# Shaping a minibinder against an Acinetobacter EAL domain protein

A tryptophan on a β-strand marks this site on an EAL domain protein from Acinetobacter. Around it, helices and loops present a mix of aliphatic, aromatic and acidic side chains. All the structures and binding effects described here were predicted by computation, and none was measured.

Target sequence: MALTKQQFELFYQPQVNSSEKLIGAEALLRWHHPVLGYIPTKEFIPAAATFGLMPEIGEWVLAQACKVLQDWSKKEETKDLTLSINISADHFMQSNFEHTVIGLVQRYDFNPSRLILEITENIALNNCASMIEKMHFLSKHGIQLSLDDFGTGYSSLSYLQKMPIKQIKIDRSFVQAALDDKRSNKLVTGIIKIGLDLNLRVLVEGIETAEQFSAFKSNGCTEFQGYLWGCPMSLNDFIKQLPIKTDKE

Starting minibinder, 94 residues: SREMNRLVQEMVDSVLANINNHERHLGLLRGLMEYMLREYRKLGATKDDLHFDLLAIYVFIRRETLKHPSKESYDQVRRALQEMKDFMDEVRRQ

This is the structural model for those sequences.
């Protein structure tokens, strides 16, 4: 089986706070086919979505993330780290999704608040009452929700207020645009302020330089990821970067 | 799998006849993949993750189909289509 034969693997990209201390990681799917080699996510994710295969992939990703969080809970240097995973629209919309997630999470021994489920703004805007009820069910059981690619869709502030999300993610396209012109900078500054006014953590991705980090930190972002702190890497490489104790004096 | 052979041949014939019509070729490829997945699921999805092997081959064919037309590209597509068929024949035997 491709899933059980380890053709799929999760890579981990470090996430840091405004003090540049590690707070968690985003799990990113990788596919190494034995004949075809590396298959880029930009090619296989859209294809898997087209053919209805994302729920099966998503359940595998969720199970792997839970196993990692259980292992992290056993060690002082990793017990407080969060792990974020991406949830596809097709998977989230399944009629039993939230109960399947909770059932799986409960098989593992970790604080559910260390698991963050990322959904895109477009998924969240498919806004029937049952969608928001799914979010509340997950949040009630301690699982955090994050809104990915925020600012690229048609968000309503009234819908954001109803969602039990804890975090929004600012897409890397805003980082480059903000450096290129003042209108784009003002737009992204407004987006960040909306998140902060709603008492959400604001994570910006795609930070590659200290200048970019300083600019977004000054705008009120509290969490960061990007090549400045590391590319996505294997679990073994991610763990190797950790100090024996996570306390920095 | 006579129907399978017909669909594969239809894809090959379309590629040869319409060298620059990528949308038609990708449409036929999508139809073939949908057919194969339906047949796989009719068998009760009992053969583990062969549908992901089909997906991998689909992604490969799509990539080759989007390249500039060449004899090598068409030969790669033809071989990969045969591989898709061979995987489905294996699924049916089990």
């Amino acid at each position: 089986m491709a899933l059980t034969k380890q053709q799929f693997e999760l890579f981990y990209q470090p996430q840091v706070n405004s003090s540049e201390k590690l707070i968690g990681a985003e799990a990113l799917l990788r596919w190494h086919h034995p004949v075809l080699g590396y298959i880029p996510t930009k090619e296989f994710i859209p294809a898997a979505a087209t053919f209805g295969l994302m729920p099966e992939i998503g359940e595998w990703v969720l199970a792997q993330a839970c196993k990692v969080l259980q292992d992290w809970s056993k060690k002082e240097e990793t017990k407080d780290l969060t792990l974020s995973i991406n949830i596809s629209a097709d998977h989230f919309m399944q009629s039993n999704f939230e109960h399947t997630v909770i059932g799986l999470v409960q098989r593992y021994d970790f604080n559910p608040s260390r698991l963050i489920l990322e959904i895109t703004e477009n998924i969240a805007l498919n806004n029937c009452a049952s969608m928001i009820e799914k979010m509340h069910f997950l949040s009630k059981h301690g699982i955090q929700l994050s809104l990915d690619d925020f600012g690229t869709g048609y968000s309503s502030l009234s819908y954001l207020q109803k969602m039990p999300i804890k975090q929004i993610k600012i897409d890397r396209s805003f980082v480059q645009a903000a450096l290129d012109d003042k209108r784009s900078n003002k737009l992204v500054t407004g987006i960040i302020k909306i998140g902060l006014d709603l008492n959400l953590r604001v994570l910006v991705e795609g930070i590659e330089t200290a200048e970019q980090f300083s600019a977004f930190k000054s705008n009120g972002c509290t969490e960061f990821q990007g090549y400045l702190w590391g590319c996505p890497m294997s679990l073994n490489d991610f763990i190797k970067q950790l100090p024996i104790k996570t306390d920095k004096e | 799998s006579r129907e399978m052979n017909r669909l594969v041949q239809e894809m090959v014939d379309s590629v040869l006849a319409n060298i620059n019509n990528h949308e038609r070729h990708l449409g036929l490829l999508r139809g073939l993949m949908e057919y194969m997945l339906r047949e796989y699921r009719k068998l009760g999805a009992t053969k583990d993750d062969l549908h992901f092997d089909l997906l991998a081959i689909y992604v490969f064919i799509r990539r080759e189909t989007l390249k500039h037309p060449s004899k090598e590209s068409y030969d790669q597509v033809r071989r990969a289509l045969q591989e898709m068929k061979d995987f489905m024949d294996e699924v049916r035997r089990q």

At the start, the binder's helix 3 lay across the target's Trp31 and reached its Glu43 and Glu56, while helix 2 leaned against target Phe51. Each step mutated the best design so far and was compared with it. Mutations were carried forward only when the prediction improved.

## Helices 2 and 3 across the site

Step 1 combined Arg2Lys, His51Asp and Tyr58Phe, and predicted affinity fell sharply. On helix 3, binder His51 had touched target Leu53 and hydrogen-bonded to target Glu56, while binder Tyr58 had rested against target Ala47 and Phe51. Binder Arg2, on helix 1, had no lasting contact. The variant could not be placed reliably on the target. Aspartate may have turned a hydrogen bond into repulsion between two acids, though it was not tested alone.

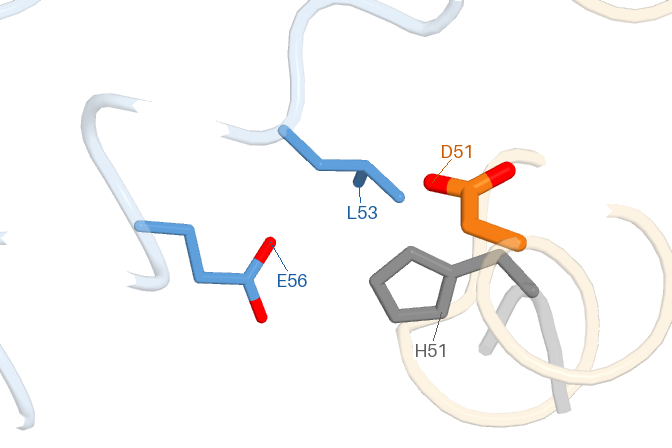
Binder His51Asp beside target Leu53 and Glu56, with the old side chain gray, the new one orange and target residues blue. Only one of the repeated predictions is pictured each time, with dashes for its possible hydrogen bonds; the description keeps to bonds found in a majority of the models.

Step 2, with Glu34Arg, Leu37Arg and Phe52Lys, came out far behind in the prediction. Binder Phe52 had sat in a mostly nonpolar pocket formed by target Leu3, Phe8, Leu53, Glu56 and Ile57. The lysine lay instead by target Leu3, Thr4 and Gln7, plausibly because burying a charge is costly. On helix 2, neither arginine kept its predecessor's contact with target Phe51. The binder shifted, bringing helix 1 against target His33, Pro34 and Val35.

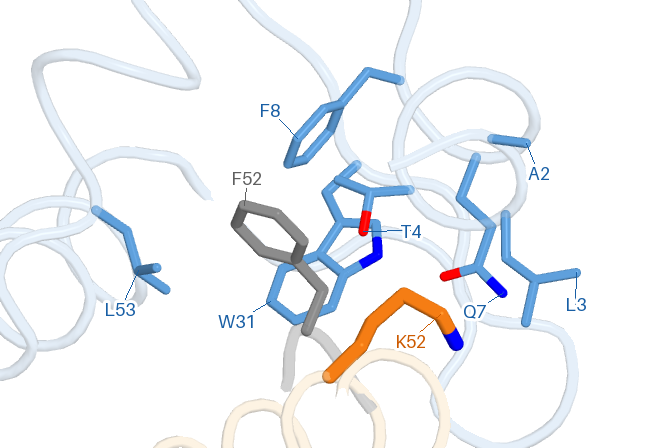
Binder Phe52Lys among target Leu3, Thr4, Gln7, Phe8 and Leu53.

In step 3, Glu34Asp, Asp49Glu and Leu55Asp were predicted to diminish binding greatly. Binder Leu55 had nestled among target Trp31, Ala47, Ala48 and Leu53, a hydrophobic hollow that offers a carboxylate little in exchange for the water it must shed. That mismatch seems the likeliest cause, but no dependable complex emerged. Binder Glu34's contact with target Phe51 and binder Asp49's hydrogen bond to the target's Leu3 backbone may also have suffered.

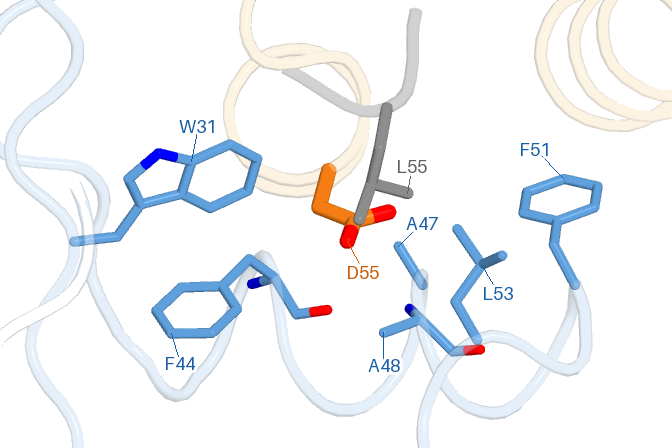
Binder Leu55Asp, overlaid on the earlier design's pose, with target Trp31, Ala47, Ala48 and Leu53.

Step 4 introduced Met33Ile, Leu55Tyr and Ala56Met, which were expected to hurt binding badly. Binder Met33 had touched target Phe51, and binder Leu55 and Ala56 had both met target Trp31. The variant's placement was uncertain. Two larger side chains at the tryptophan could have held helix 3 off the surface, since even hydrophobic groups need room to fit.

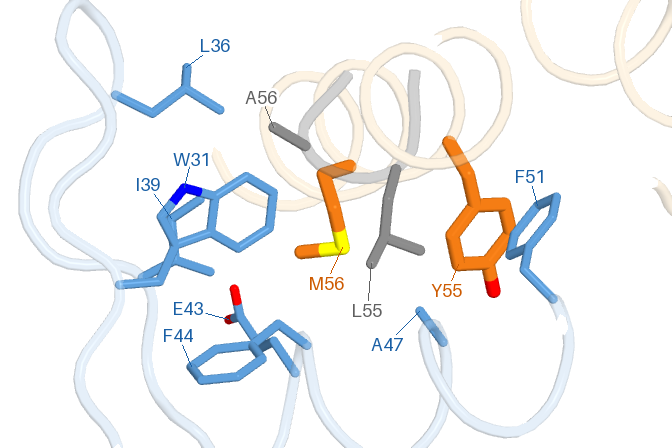
Binder Leu55Tyr and Ala56Met near target Trp31, Leu36, Phe44 and Ala47.

## Along the target's histidine loop

Step 5 paired Asp53Glu with Arg63Lys, and predicted affinity rose. Binder Asp53 had hydrogen-bonded to target His33. Glutamate, one methylene longer, kept that bond and also reached target Gln7. Further along helix 3, Lys63 preserved the salt bridge to target Glu43 and lay snugly against that residue, while binder Ala56 lost touch with target His33. Both mutations conserved charge while adjusting reach, and either could account for the gain. Both were carried forward.

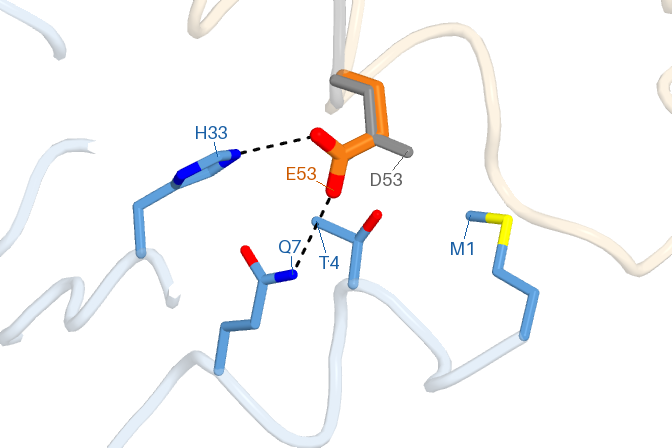
Binder Asp53Glu with target Met1, Thr4, Gln7 and His33.

Step 6 added Ala56Met and Phe60Leu, and predicted affinity dropped far below that of the step 5 design. Binder Ala56 had faced target Trp31, and binder Phe60 had covered target Leu36. No trustworthy arrangement was found for the variant. Methionine may again have crowded the tryptophan, or leucine may have covered the loop less well than an aromatic ring.

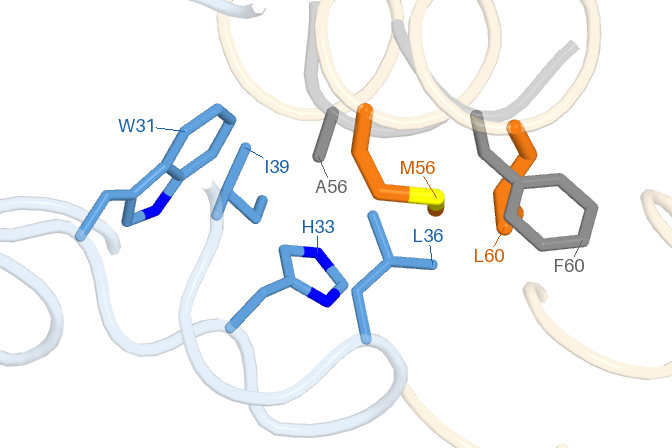
Binder Ala56Met and Phe60Leu beside target Trp31, His33, Leu36 and Ile39.

## The pocket at target Phe8

In step 7, Asp49Tyr, Leu50Glu and Phe52Asn were predicted to diminish binding severely. Binder Tyr49 touched target Leu3 and removed a negative charge near target Glu56, a seemingly useful trade. Binder position 50, previously without a steady partner, only grazed target Thr4. However, binder Phe52 had contacted target Thr4, Phe8, Leu53, Glu56 and Ile57, and the small, polar asparagine retained only Phe8. An underfilled pocket probably outweighed any relief from repulsion.

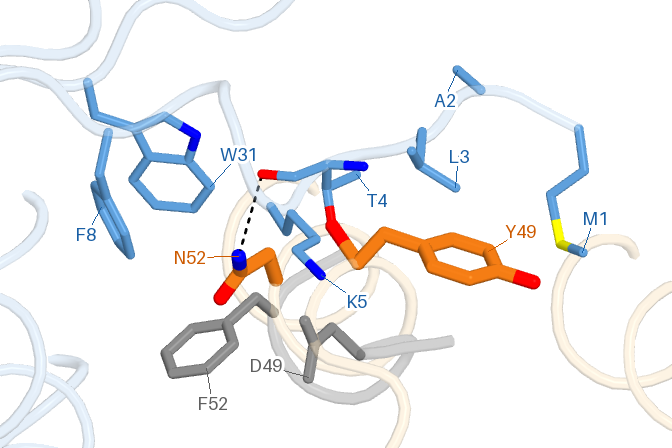
Binder Asp49Tyr and Phe52Asn near target Leu3, Thr4 and Phe8.

Step 8 tried Phe52Tyr and Tyr58Val and finished far behind in the prediction. Binder Tyr52 kept the pocket contacts and added a hydrogen bond to target Glu56, so its contacts do not explain the loss. Binder Val58 still touched target Phe51 but no longer reached target Ala47. The binder also moved, drawing its Arg30 and Met33 away from target Phe51 and setting helix 1 against the histidine loop. Either the added hydroxyl or the lost ring could have unsettled the fit.

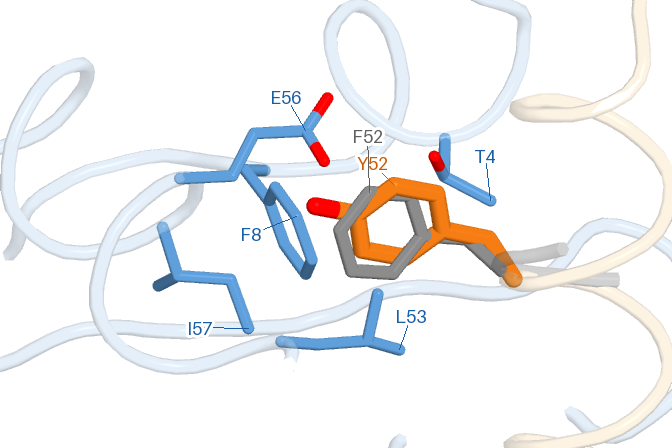
Binder Phe52Tyr among target Thr4, Phe8, Leu53, Glu56 and Ile57.

## From target Glu43 to Glu56

With Val59Phe and Lys63Tyr in step 9, predicted affinity fell steeply. Binder Val59 had lain against target Glu43 and Phe44, and binder Lys63 had paired with that glutamate. The variant had no reliable bound structure. A neutral tyrosine cannot replace a salt bridge, however, and phenylalanine may have been too bulky for the valine's space.

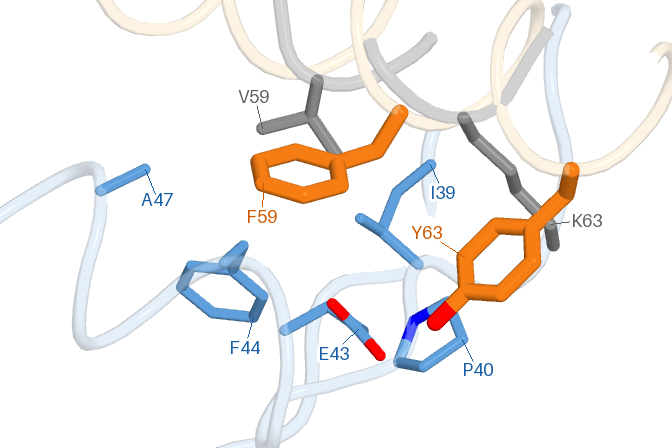
Binder Val59Phe and Lys63Tyr beside target Ile39, Glu43 and Phe44.

Step 10 made Arg30Trp and Leu55Ala, a pair expected to hurt binding greatly. Binder Arg30 had leaned on target Thr50 and Phe51, whereas the tryptophan found no steady partner. Binder Ala55 only brushed target Leu53, giving up the leucine's contacts with target Trp31, Ala47 and Ala48. The binder shifted, and its His51 lost the hydrogen bond to target Glu56. Alanine was probably too small for the hollow, though the helix 2 mutation may share the blame.

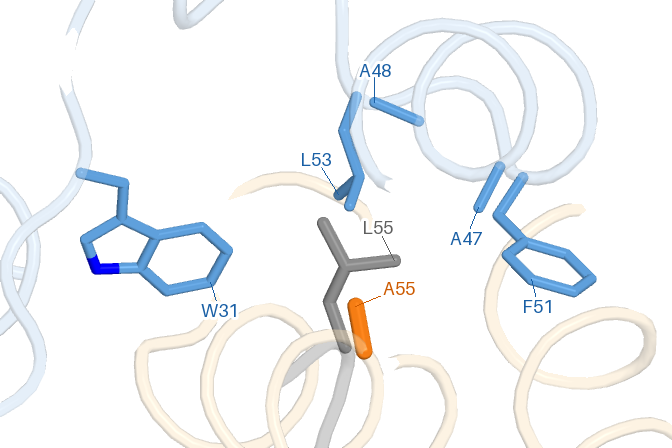
Binder Leu55Ala with target Trp31, Ala47, Ala48, Phe51 and Leu53.

Step 11, with His51Arg and Ala56Lys, also came out far behind in the prediction. Binder His51 had hydrogen-bonded to target Glu56, which might seem a natural partner for arginine. But lysine put a long, charged chain where binder Ala56 had met target Trp31. Crowding there would fit the methionine results, although without a credible complex this remains an inference.

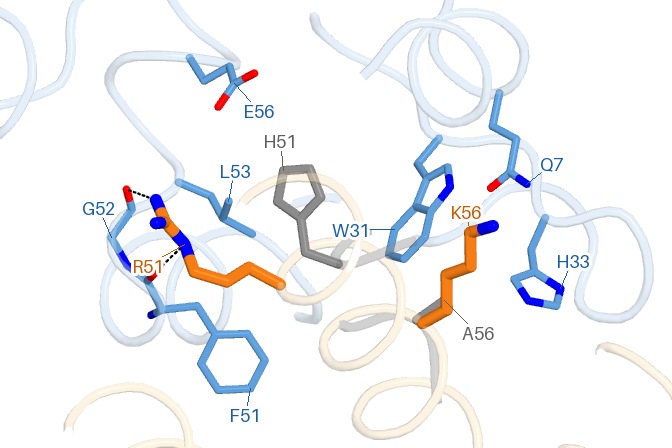
Binder His51Arg and Ala56Lys near target Trp31, His33, Leu53 and Glu56.

Step 12 brought Val59Ala, Lys63Arg and Leu81Lys, which were predicted to boost binding greatly. Binder Ala59 only skimmed target Ile39 and Glu43, and the restored Arg63 kept the salt bridge. On helix 4, Leu81 had made no steady contact, but Lys81 lay along target Ala47, Thr50 and Phe51. Lysine's methylene chain can cover a nonpolar surface while its charged tip stays in water.

The binder settled differently, with helix 4 taking over from helix 2 at target Phe51, and binder Asn5 and Val8 meeting the histidine loop. Those loop contacts had also appeared in steps 2 and 8, so they did not guarantee a gain. The smaller alanine may have allowed the new seating, but no mutation was isolated. All three joined Glu53 in the best design so far.

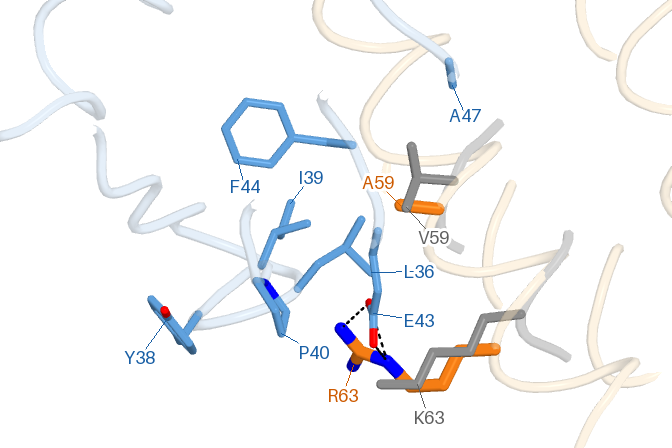
Binder Val59Ala and Lys63Arg beside target Ile39, Glu43 and Phe44.

## The rim and center of the interface

Step 13 combined Arg2Lys with Asp48Ser, and predicted affinity was essentially unchanged. Binder position 2 still had no lasting contact. On helix 3, Ser48 replaced a like-charge encounter with target Glu56 by a hydrogen bond. That looked favorable, but water may screen and compete with such interactions at the rim. Neither mutation was kept.

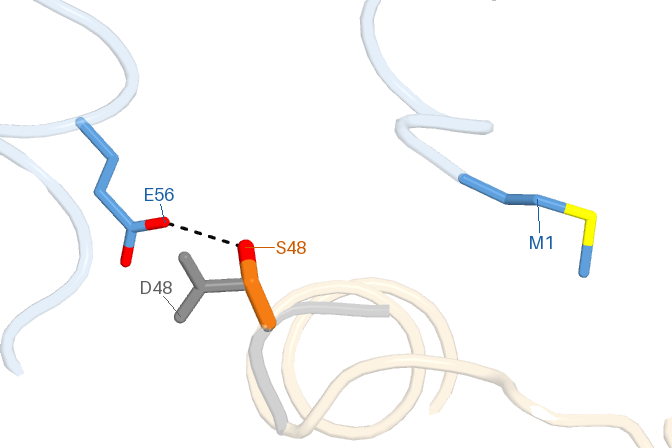
Binder Asp48Ser with target Met1 and Glu56.

In step 14, Gln9Phe and Leu55Lys were predicted to diminish binding sharply. Binder Gln9, on helix 1, had touched target Val35, and binder Leu55 had been enclosed by target Trp31, Phe44, Ala47, Ala48, Phe51 and Leu53. The variant could not be positioned with confidence. A lysine this enclosed would probably have to bury its charge, though the new phenylalanine may also have interfered.

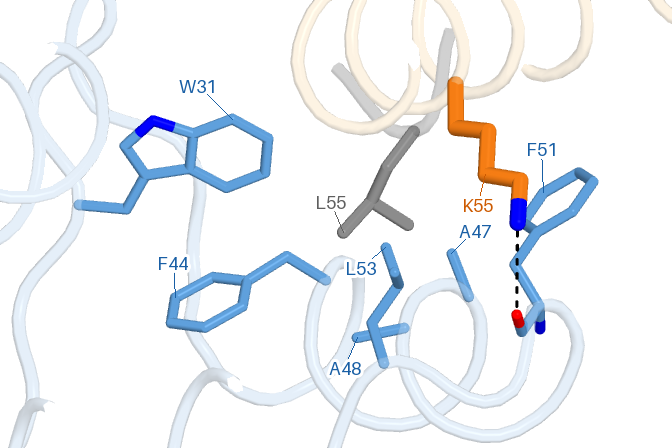
Binder Leu55Lys among target Trp31, Phe44, Ala47, Ala48, Phe51 and Leu53.

## The whole interface

The step 12 design was the best overall, with a confidently modelled interface and predicted binding far ahead of the start. It carried Asp53Glu, Val59Ala and Leu81Lys, with position 63 back at its original arginine.

Final sequence: SREMNRLVQEMVDSVLANINNHERHLGLLRGLMEYMLREYRKLGATKDDLHFELLAIYAFIRRETLKHPSKESYDQVRRAKQEMKDFMDEVRRQ

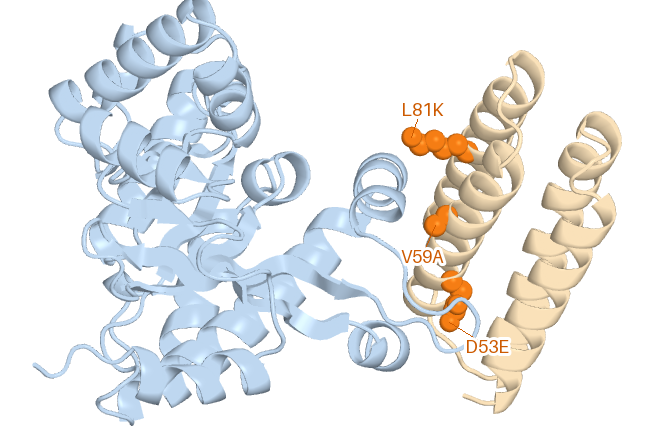
The final complex, with the target pale blue, the binder pale orange and the side chains from Asp53Glu, Val59Ala and Leu81Lys as orange spheres.

The predictions favor a closely fitted nonpolar core on binder helix 3: phenylalanine at 52 for the pocket at target Phe8, leucine at 55 and alanine at 56 against target Trp31, and aromatic rings retained at 58 and 60. Around that core, they favor binder His51 by target Leu53, binder Glu53 bonded to target His33, a small residue at 59 and a positive charge at 63 facing target Glu43. In the preferred arrangement, the long side chains of binder Lys81, Met84, Lys85 and Met88 covered target Phe51, while helix 1 met the histidine loop.

The predictions disfavor charged or small polar residues at binder position 52, charge or a large size change at 55, and bulk at 56 or 59. Because the mutations always came in groups, each of these preferences is inferred from combined changes.